# Designing a minibinder against a Bacteroidota acyltransferase

A lone tyrosine sits just past the end of a strand, at one edge of a site otherwise rich in isoleucine. The site belongs to our target, an acyltransferase from Bacteroidota, and we approach it with a 66-residue minibinder.

Target sequence: MITVKYPEKSKIDIGNDCLIYGNISTETATAKISIGNNVFIGNSTIFATVEIIVEDDVLISSDCLIQDSDNHNLSRKIRKKDCADWKERGIQQWEYVQCKPIKICKGSWIGAKCIILKGVTIGEGAIVGAGSVVTKNVDPYTIVAGNPAKFIKNALP

Starting binder: EKEIFELVFPKKNFNDFLEALVKEGLGDNSFSLYISKKGRVKIRYFVSKKKAKRLRKFFRKFLKQQ

Co-folded model of the target and the binder:
Amino acid sequence: MITVKYPEKSKIDIGNDCLIYGNISTETATAKISIGNNVFIGNSTIFATVEIIVEDDVLISSDCLIQDSDNHNLSRKIRKKDCADWKERGIQQWEYVQCKPIKICKGSWIGAKCIILKGVTIGEGAIVGAGSVVTKNVDPYTIVAGNPAKFIKNALP
Amino acid sequence: EKEIFELVFPKKNFNDFLEALVKEGLGDNSFSLYISKKGRVKIRYFVSKKKAKRLRKFFRKFLKQQ
């Protein structure tokens, strides 16, 4: 499913030679999703509030969540209002939500059931082991896994 | 009760397609997306017959505007 809440302003660009089964959503008027060439995305969720870039030759397996925001404020008092707003108006107030772009670099492989959190860069040729929660940048040509994801070893060329 | 319904169009029209889809209230339907090496978009829906009929009508209108 592809969802665009502000169709005249937010943008989703997808390159050639791609196969995408997942849910892709822009949540704000300024949100951008850019997907390169030769990309496969299984039944996963890409949830952009600011910007998510998926470069060429990336493989994203199924059941992943890739989101560039906290969705809610860390303060209980502030986020209390969000539940009421959503139930009554179907809206999210983004001004109090921390957001930071995600980049999934060329040739990387995201294993099944992974979570990629805001502000993360997955380096070129990196591999994220299935079931991982990635909270920090992943160096190029490395394998990381776990929650939080940690270095395992270098990926083979 | 559900059927597979496919749409094919040039990639350059993809963002206009998404905009038109949302404006028609059809943006909540799940689909898979294939884009060929030459930039042809194939969208595959698996939806009810009622939804497929609406989507076909919408797509004919969309194509005429391109």

All structures and binding effects here are predicted by computation; none is measured at the bench. The binder lays its first helix against the target and pairs its second strand with target residues 17 to 20. Each variant is built on, and compared with, the best so far, which we call the working design. Mutations are always in the binder.

## 1. Position 11

Is binding better after Lys11→Ile, or not?

Result: Not. It is predicted to be worse.

Lys11, on the first helix, hydrogen-bonds to the backbone of target Ile14 and rests against target Gly15. Isoleucine's side chain cannot donate that bond, which may explain why no reliable pose emerges.

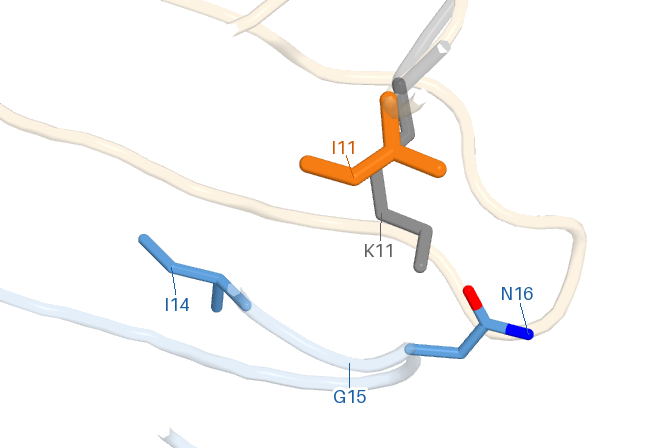
Lys11→Ile near target Ile14, Gly15 and Asn16, with the old side chain gray, the new one orange and target residues blue. Each close-up shows one of several predicted models, with close polar atoms joined by dashes; the text goes by what most predictions agree on, which may be fewer bonds.

## 2. Position 31

Does Phe31→Pro impair binding?

Result: No; predicted binding is left intact.

The loop residue Phe31 packs on target Ile2, whereas proline only grazes target Met1 and Tyr21. Binder Phe14 gains contact with target Ile12, perhaps compensating. We keep phenylalanine.

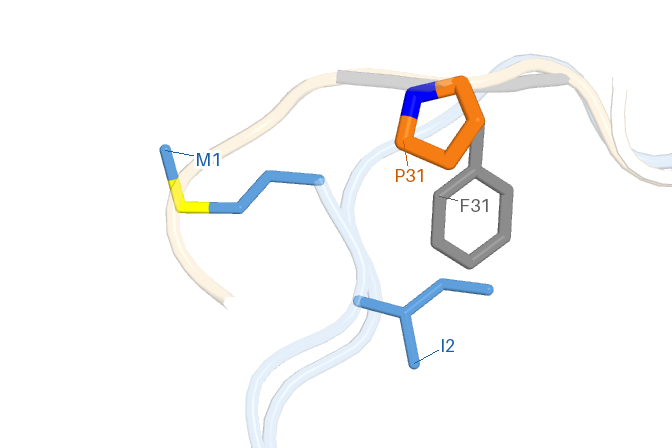
Phe31→Pro beside target Met1 and Ile2.

## 3. Positions 11, 14, 31 and 34

Are Lys11→Arg, Phe14→Ile, Phe31→Leu and Tyr34→Leu worth making together?

Result: Probably not; binding is predicted to fall sharply.

Besides Lys11's hydrogen bond, the original residues supply aromatic packing: Phe14 on target Ile2 and Ile14, Phe31 on target Ile2, and Tyr34 on target Leu19. The variant has no dependable pose, and we cannot single out a cause.

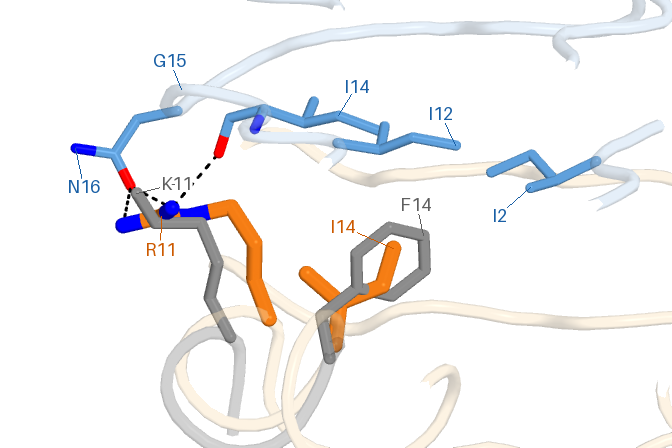
Lys11→Arg and Phe14→Ile near target Ile2, Ile12, Ile14, Gly15 and Asn16.

## 4. Position 34

Would Tyr34→His hurt the binder's grip?

Result: No, predicted binding holds steady.

On the binder's pairing strand, either ring lies against target Leu19. The smaller ring apparently suffices but adds nothing, so tyrosine stays.

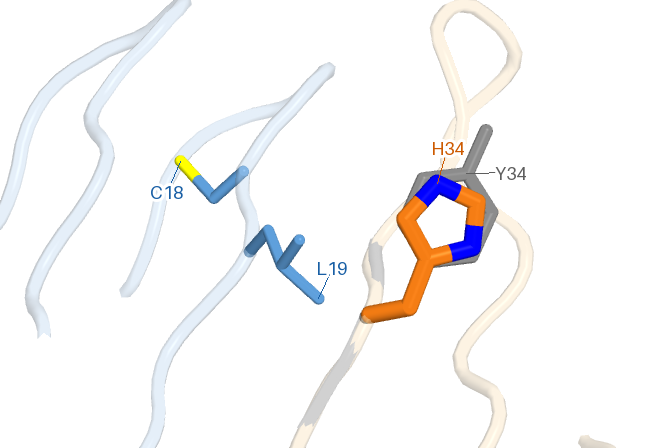
Tyr34→His beside target Cys18 and Leu19.

## 5. Position 19

Is binding better after Glu19→Met?

Result: Not better; unchanged in the prediction.

Both side chains reach from the helix to target Pro7, while binder Lys11 loses its contact with target Gly15. A more hydrophobic partner for the proline brings no evident benefit, and glutamate remains.

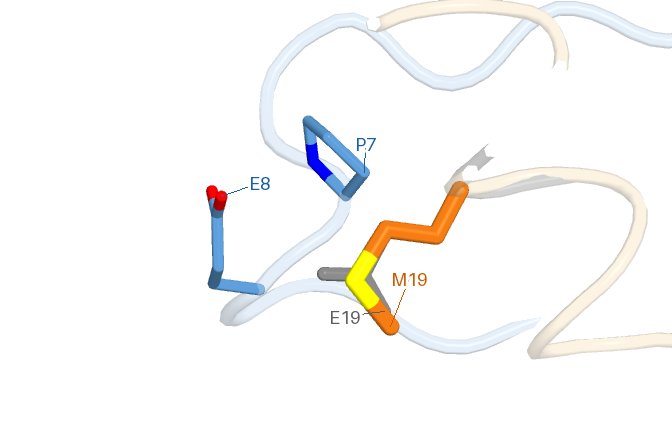
Glu19→Met near target Pro7 and Glu8.

## 6. Position 32

Does Ser32→Ile impair binding?

Result: No, it improves predicted binding.

Here we meet the tyrosine, target Tyr21. Serine and isoleucine both touch it, but isoleucine offers the ring more nonpolar surface, and its branched side chain suits a strand. Either property could explain the gain. Ile32 enters the working design.

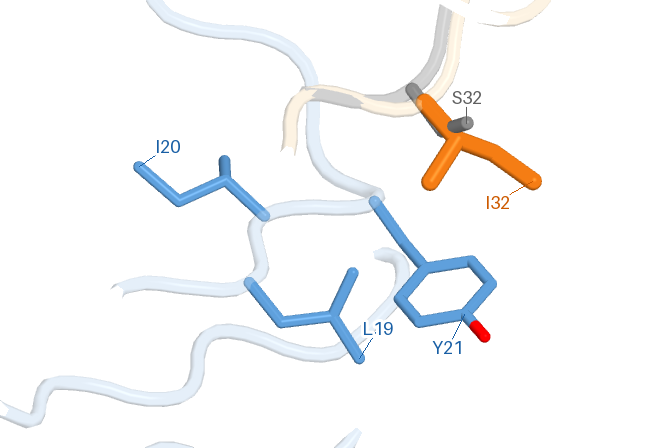
Ser32→Ile beside target Leu19, Ile20 and Tyr21.

## 7. Position 27

What about Gly27→Asp: is it worth it?

Result: Probably, yes. A gain in binding is predicted.

This loop glycine only skims the start of the target chain. Aspartate packs on target Thr3 and hydrogen-bonds to it, a natural pairing for a carboxylate and a threonine. Binder Leu18 also gains contact with target Ile12, and binder Val22 with target Pro7, so the helix may sit more snugly. We carry Asp27 forward.

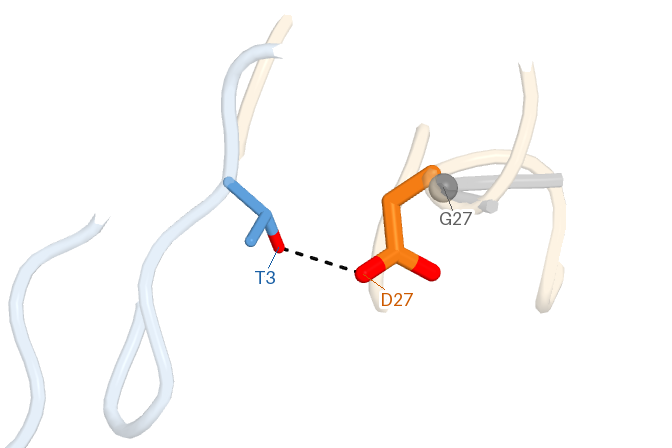
Gly27→Asp beside target Thr3.

## 8. Positions 19, 22, 30 and 31

Would combining Glu19→Ala, Val22→Lys, Ser30→Gln and Phe31→Val hurt the grip?

Result: No, it is expected to improve it.

Ala19 still touches target Pro7 but removes a negative charge close to target Glu8. Lys22 keeps valine's contact with that proline and extends to target Lys5. Gln30 brushes target Met1 and Asn43, and Val31 takes over the packing on target Ile2.

Charge relief is a tempting explanation, yet methionine at 19 also removed the charge, without benefit. Credit belongs to the group, and all four mutations join the working design.

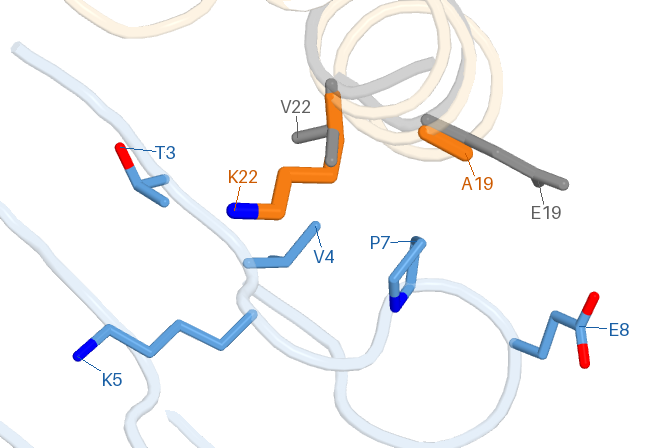
Val22→Lys and Glu19→Ala along target Thr3 to Glu8.

## 9. Position 28

Is binding better after Asp28→Tyr, or not?

Result: Not. The prediction is worse.

Neither loop residue does more than brush target Met1. Binder Gln30 gains hydrogen bonds to the backbone of target Met1 and Ile2, but Lys22 loses target Lys5 and Val31 loses target Ile2. The loop seems to trade away useful packing, so Asp28 stays.

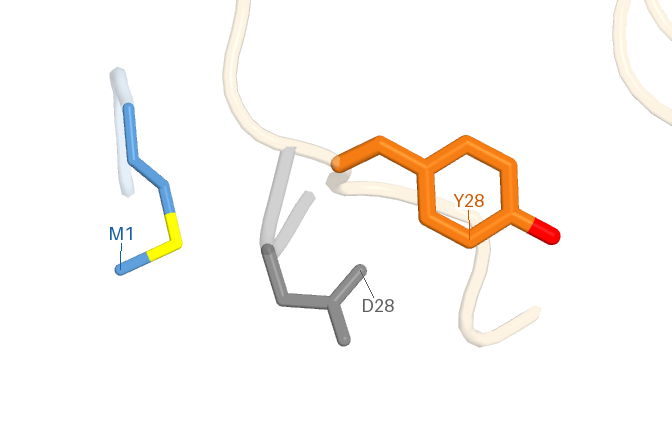
Asp28→Tyr near target Met1.

## 10. Position 35

Does Ile35→Val impair binding?

Result: No; the modelled binding is about the same.

The shorter valine gives up packing on target Ile14 but preserves the backbone hydrogen bonds to target Asp17 and Cys18. Strand pairing appears to matter more here than the extra carbon. We retain isoleucine.

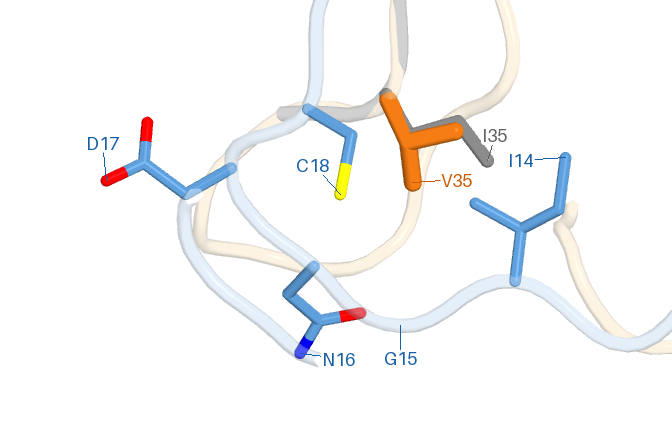
Ile35→Val alongside target Ile14 to Cys18.

## 11. Position 31

Is Val31→Glu worth making?

Result: Probably not; binding is predicted to fall.

Glutamate hydrogen-bonds to the backbone of target Met1 and Ile2 and rests on the methionine, giving up valine's packing on the isoleucine. Binder Tyr34 also picks up target Leu19. Since proline lost the Ile2 contact harmlessly, the likelier cost is a charge placed among nonpolar side chains. Valine stays.

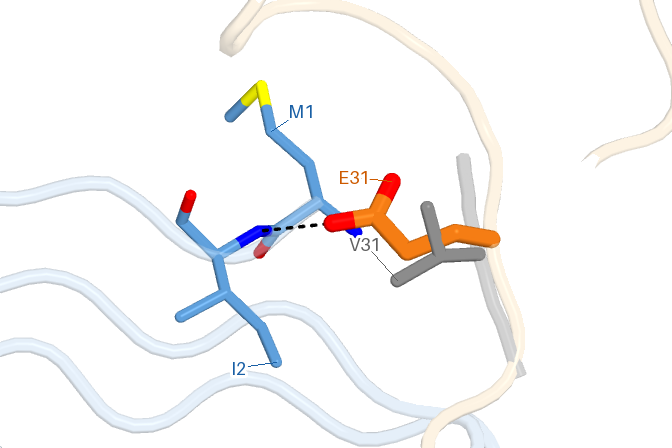
Val31→Glu beside target Met1 and Ile2.

## 12. Position 37

Would Lys37→Tyr hurt the grip?

Result: Yes, it is predicted to weaken binding greatly.

Just beyond the pairing strand, Lys37 lies against target Asp17, an opposite charge, and its backbone hydrogen-bonds to target Asn16. Tyrosine hardly reaches either. Despite some new packing elsewhere, binder Lys11 loses a hydrogen bond to target Asn16, Val31 leaves target Ile2, and Ile32 leaves target Tyr21. The whole interface seems to shift, and we keep lysine.

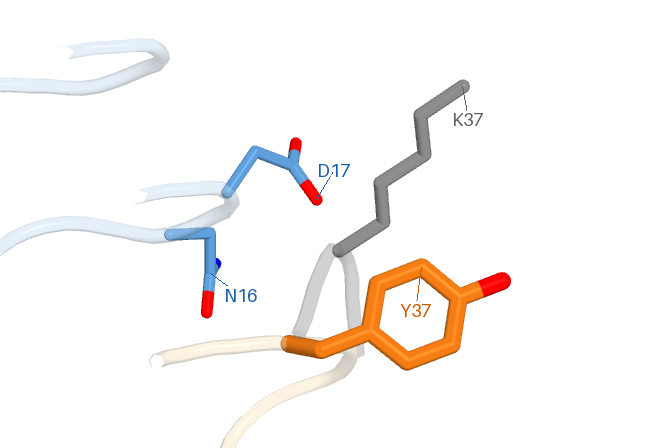
Lys37→Tyr near target Asn16 and Asp17.

## 13. Position 11

Is binding better after Lys11→Phe?

Result: No. It is predicted to be far worse.

In the working design, Lys11 hydrogen-bonds to target Asn16 and to the backbone of target Ile14. Phenylalanine's ring can do neither, and no convincing pose appears. Arginine can donate such bonds, but came with other mutations, so we cannot say whether another donor would serve.

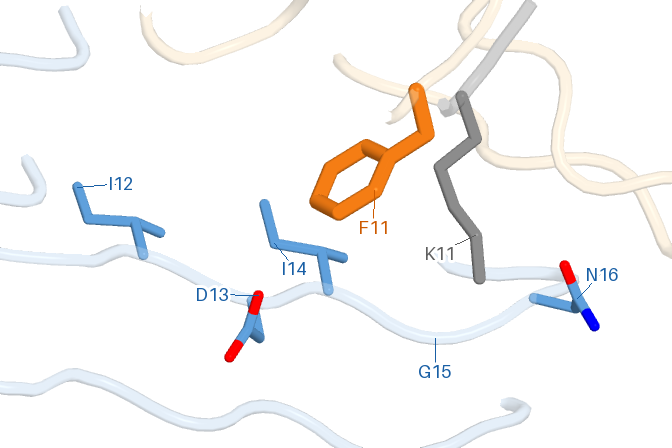
Lys11→Phe beside target Ile12 to Asn16.

## 14. Positions 14, 29, 32 and 37

Do Phe14→Leu, Asn29→Arg, Ile32→Glu and Lys37→Arg together impair binding?

Result: Yes, predicted binding is severely impaired.

Leu14 still packs on target Ile14, and Arg29 remains at the fringe of target Met1. Glu32 touches target Leu19 and hydrogen-bonds to target Tyr21, while Arg37 adds a backbone bond to target Asp17. Binder Lys22 loses target Lys5. These contacts do not explain so large a drop; a charge at position 32 is one unproven suspect.

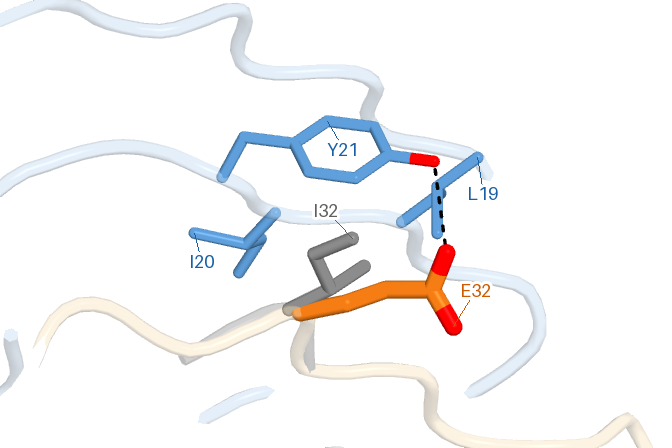
Ile32→Glu beside target Leu19, Ile20 and Tyr21.

## 15. Positions 29, 30, 35 and 58

Is the set Asn29→Leu, Gln30→Pro, Ile35→Val and Phe58→Met worth it?

Result: Not for binding; no change is expected.

Leu29 forms a backbone hydrogen bond with target Met1, which Pro30 merely grazes. Val35 again keeps the strand pairing and loses target Ile14. Position 58, on the second helix, has no lasting target contact either way. The working design stands.

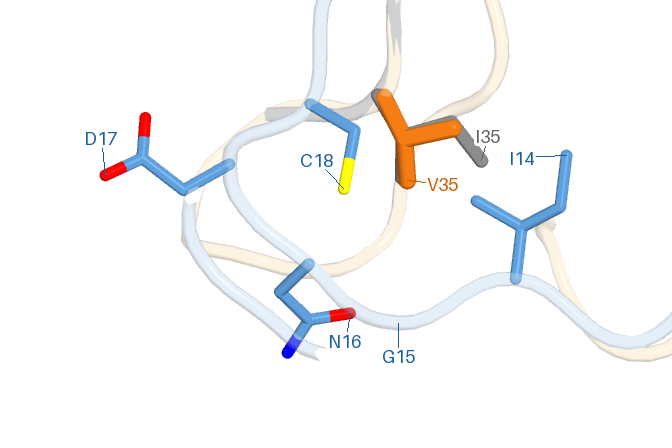
Ile35→Val with target Ile14 to Cys18.

## 16. Positions 19, 22, 35 and 37

Would Ala19→Trp, Lys22→Glu, Ile35→Met and Lys37→Arg hurt the grip?

Result: Yes, a large loss is predicted.

Trp19 spreads from target Pro7 onto Glu8, and Glu22 keeps the proline but loses target Lys5. Met35 preserves isoleucine's contacts. Arg37 forms a salt bridge with target Asp17, but the backbone bond to target Asn16 is gone. Bulk and negative charge near the proline may contribute, though no mutation is isolated.

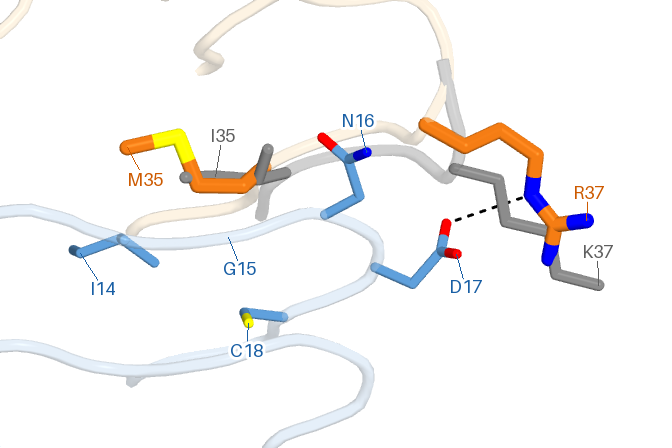
Ile35→Met and Lys37→Arg alongside target Ile14 to Cys18.

## 17. Position 32

Is binding better after Ile32→Phe, or not?

Result: Not. It is worse in the model.

Phenylalanine keeps target Tyr21 and adds target Leu19, which binder Tyr34 now touches too. The added contact does not account for a loss. Since isoleucine outdoes both serine and phenylalanine, a compact, branched shape may be what fits. Ile32 stays.

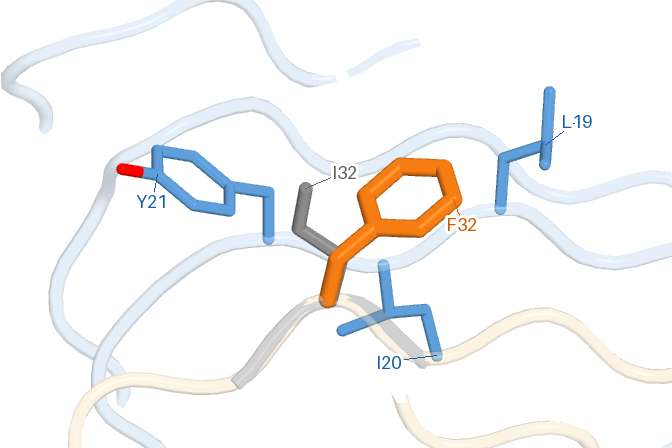
Ile32→Phe beside target Leu19, Ile20 and Tyr21.

## 18. Positions 22, 29, 30 and 35

Do Lys22→Leu, Asn29→Leu, Gln30→Pro and Ile35→Val impair binding?

Result: Yes, predicted binding drops steeply.

Leu22 still covers target Lys5 and Pro7, Leu29 packs on target Met1, and Pro30 stays peripheral. Val35 keeps its pairing and here reaches target Ile14, as does binder Leu33. The contacts offer little explanation. Variant 15 tolerated the last three mutations, which points toward Lys22→Leu, although that variant also carried Phe58→Met.

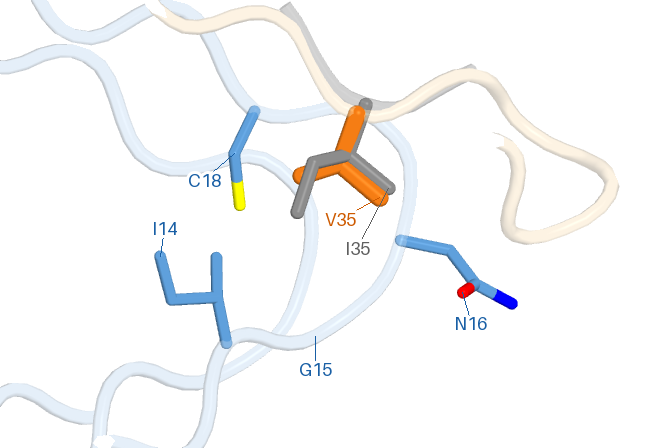
Ile35→Val near target Ile14, Gly15, Asn16 and Cys18.

## 19. Positions 29, 30, 33 and 37

Are Asn29→Leu, Gln30→Arg, Leu33→Asp and Lys37→Arg worth combining?

Result: Probably not; binding is predicted to fall a long way.

Leu33 packs on target Ile2 and Ile20 and pairs with the latter's backbone. Aspartate loses all of this, touching target Leu19 and Tyr21 instead. Leu29 stays marginal, Arg30 makes no stable contact, and Arg37 only skims target Asn16 and Asp17. Binder Ile32 also leaves target Tyr21. A charge in this hydrophobic patch plausibly disrupts the pairing, but the other mutations may share the blame.

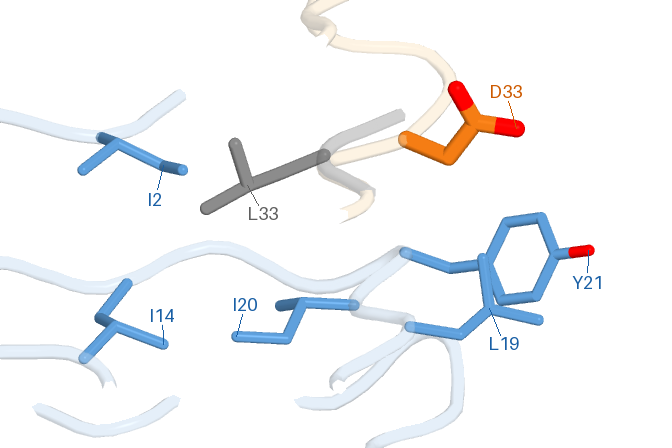
Leu33→Asp among target Ile2, Ile14, Leu19, Ile20 and Tyr21.

## What the target asks of a binder

The best design is variant 8, with Glu19→Ala, Val22→Lys, Gly27→Asp, Ser30→Gln, Phe31→Val and Ser32→Ile. Its modelled interface is confident, and its predicted binding is far better than the starting binder's.

Final binder: EKEIFELVFPKKNFNDFLAALKKEGLDDNQVILYISKKGRVKIRYFVSKKKAKRLRKFFRKFLKQQ

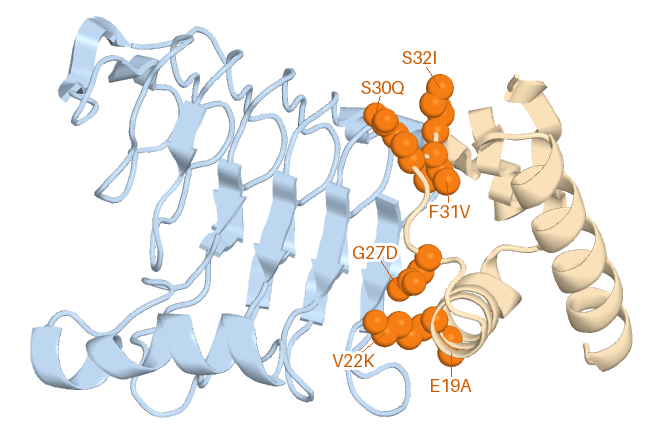
The final complex, with the target pale blue, the binder pale orange and side chains that differ from the start as orange spheres.

The predictions favor a strand paired through binder positions 33, 35 and 36 with target Asp17, Cys18 and Ile20, with lysines at 11 and 37 anchoring it around target Asn16. Nonpolar side chains cover the target's isoleucines: Phe14, Leu18, Val31, Leu33 and Ile35, where valine also serves. Binder Asn15, never varied, hydrogen-bonds to target Ile12 and Asp13.

At the edges, they favor isoleucine at 32 against target Tyr21 and aspartate at 27 against target Thr3, although the final model shows only packing there. Ala19 and Lys22 beside target Pro7 have support as part of a group.

They disfavor hydrophobic replacements for Lys11, glutamate at 31, and aromatic rings at 28, 32 or 37. Acids at 32 or 33 and arginine at 37 are suspect, but appear only in combinations. An added hydrogen bond or a wider contact is, by itself, no promise of better predicted binding.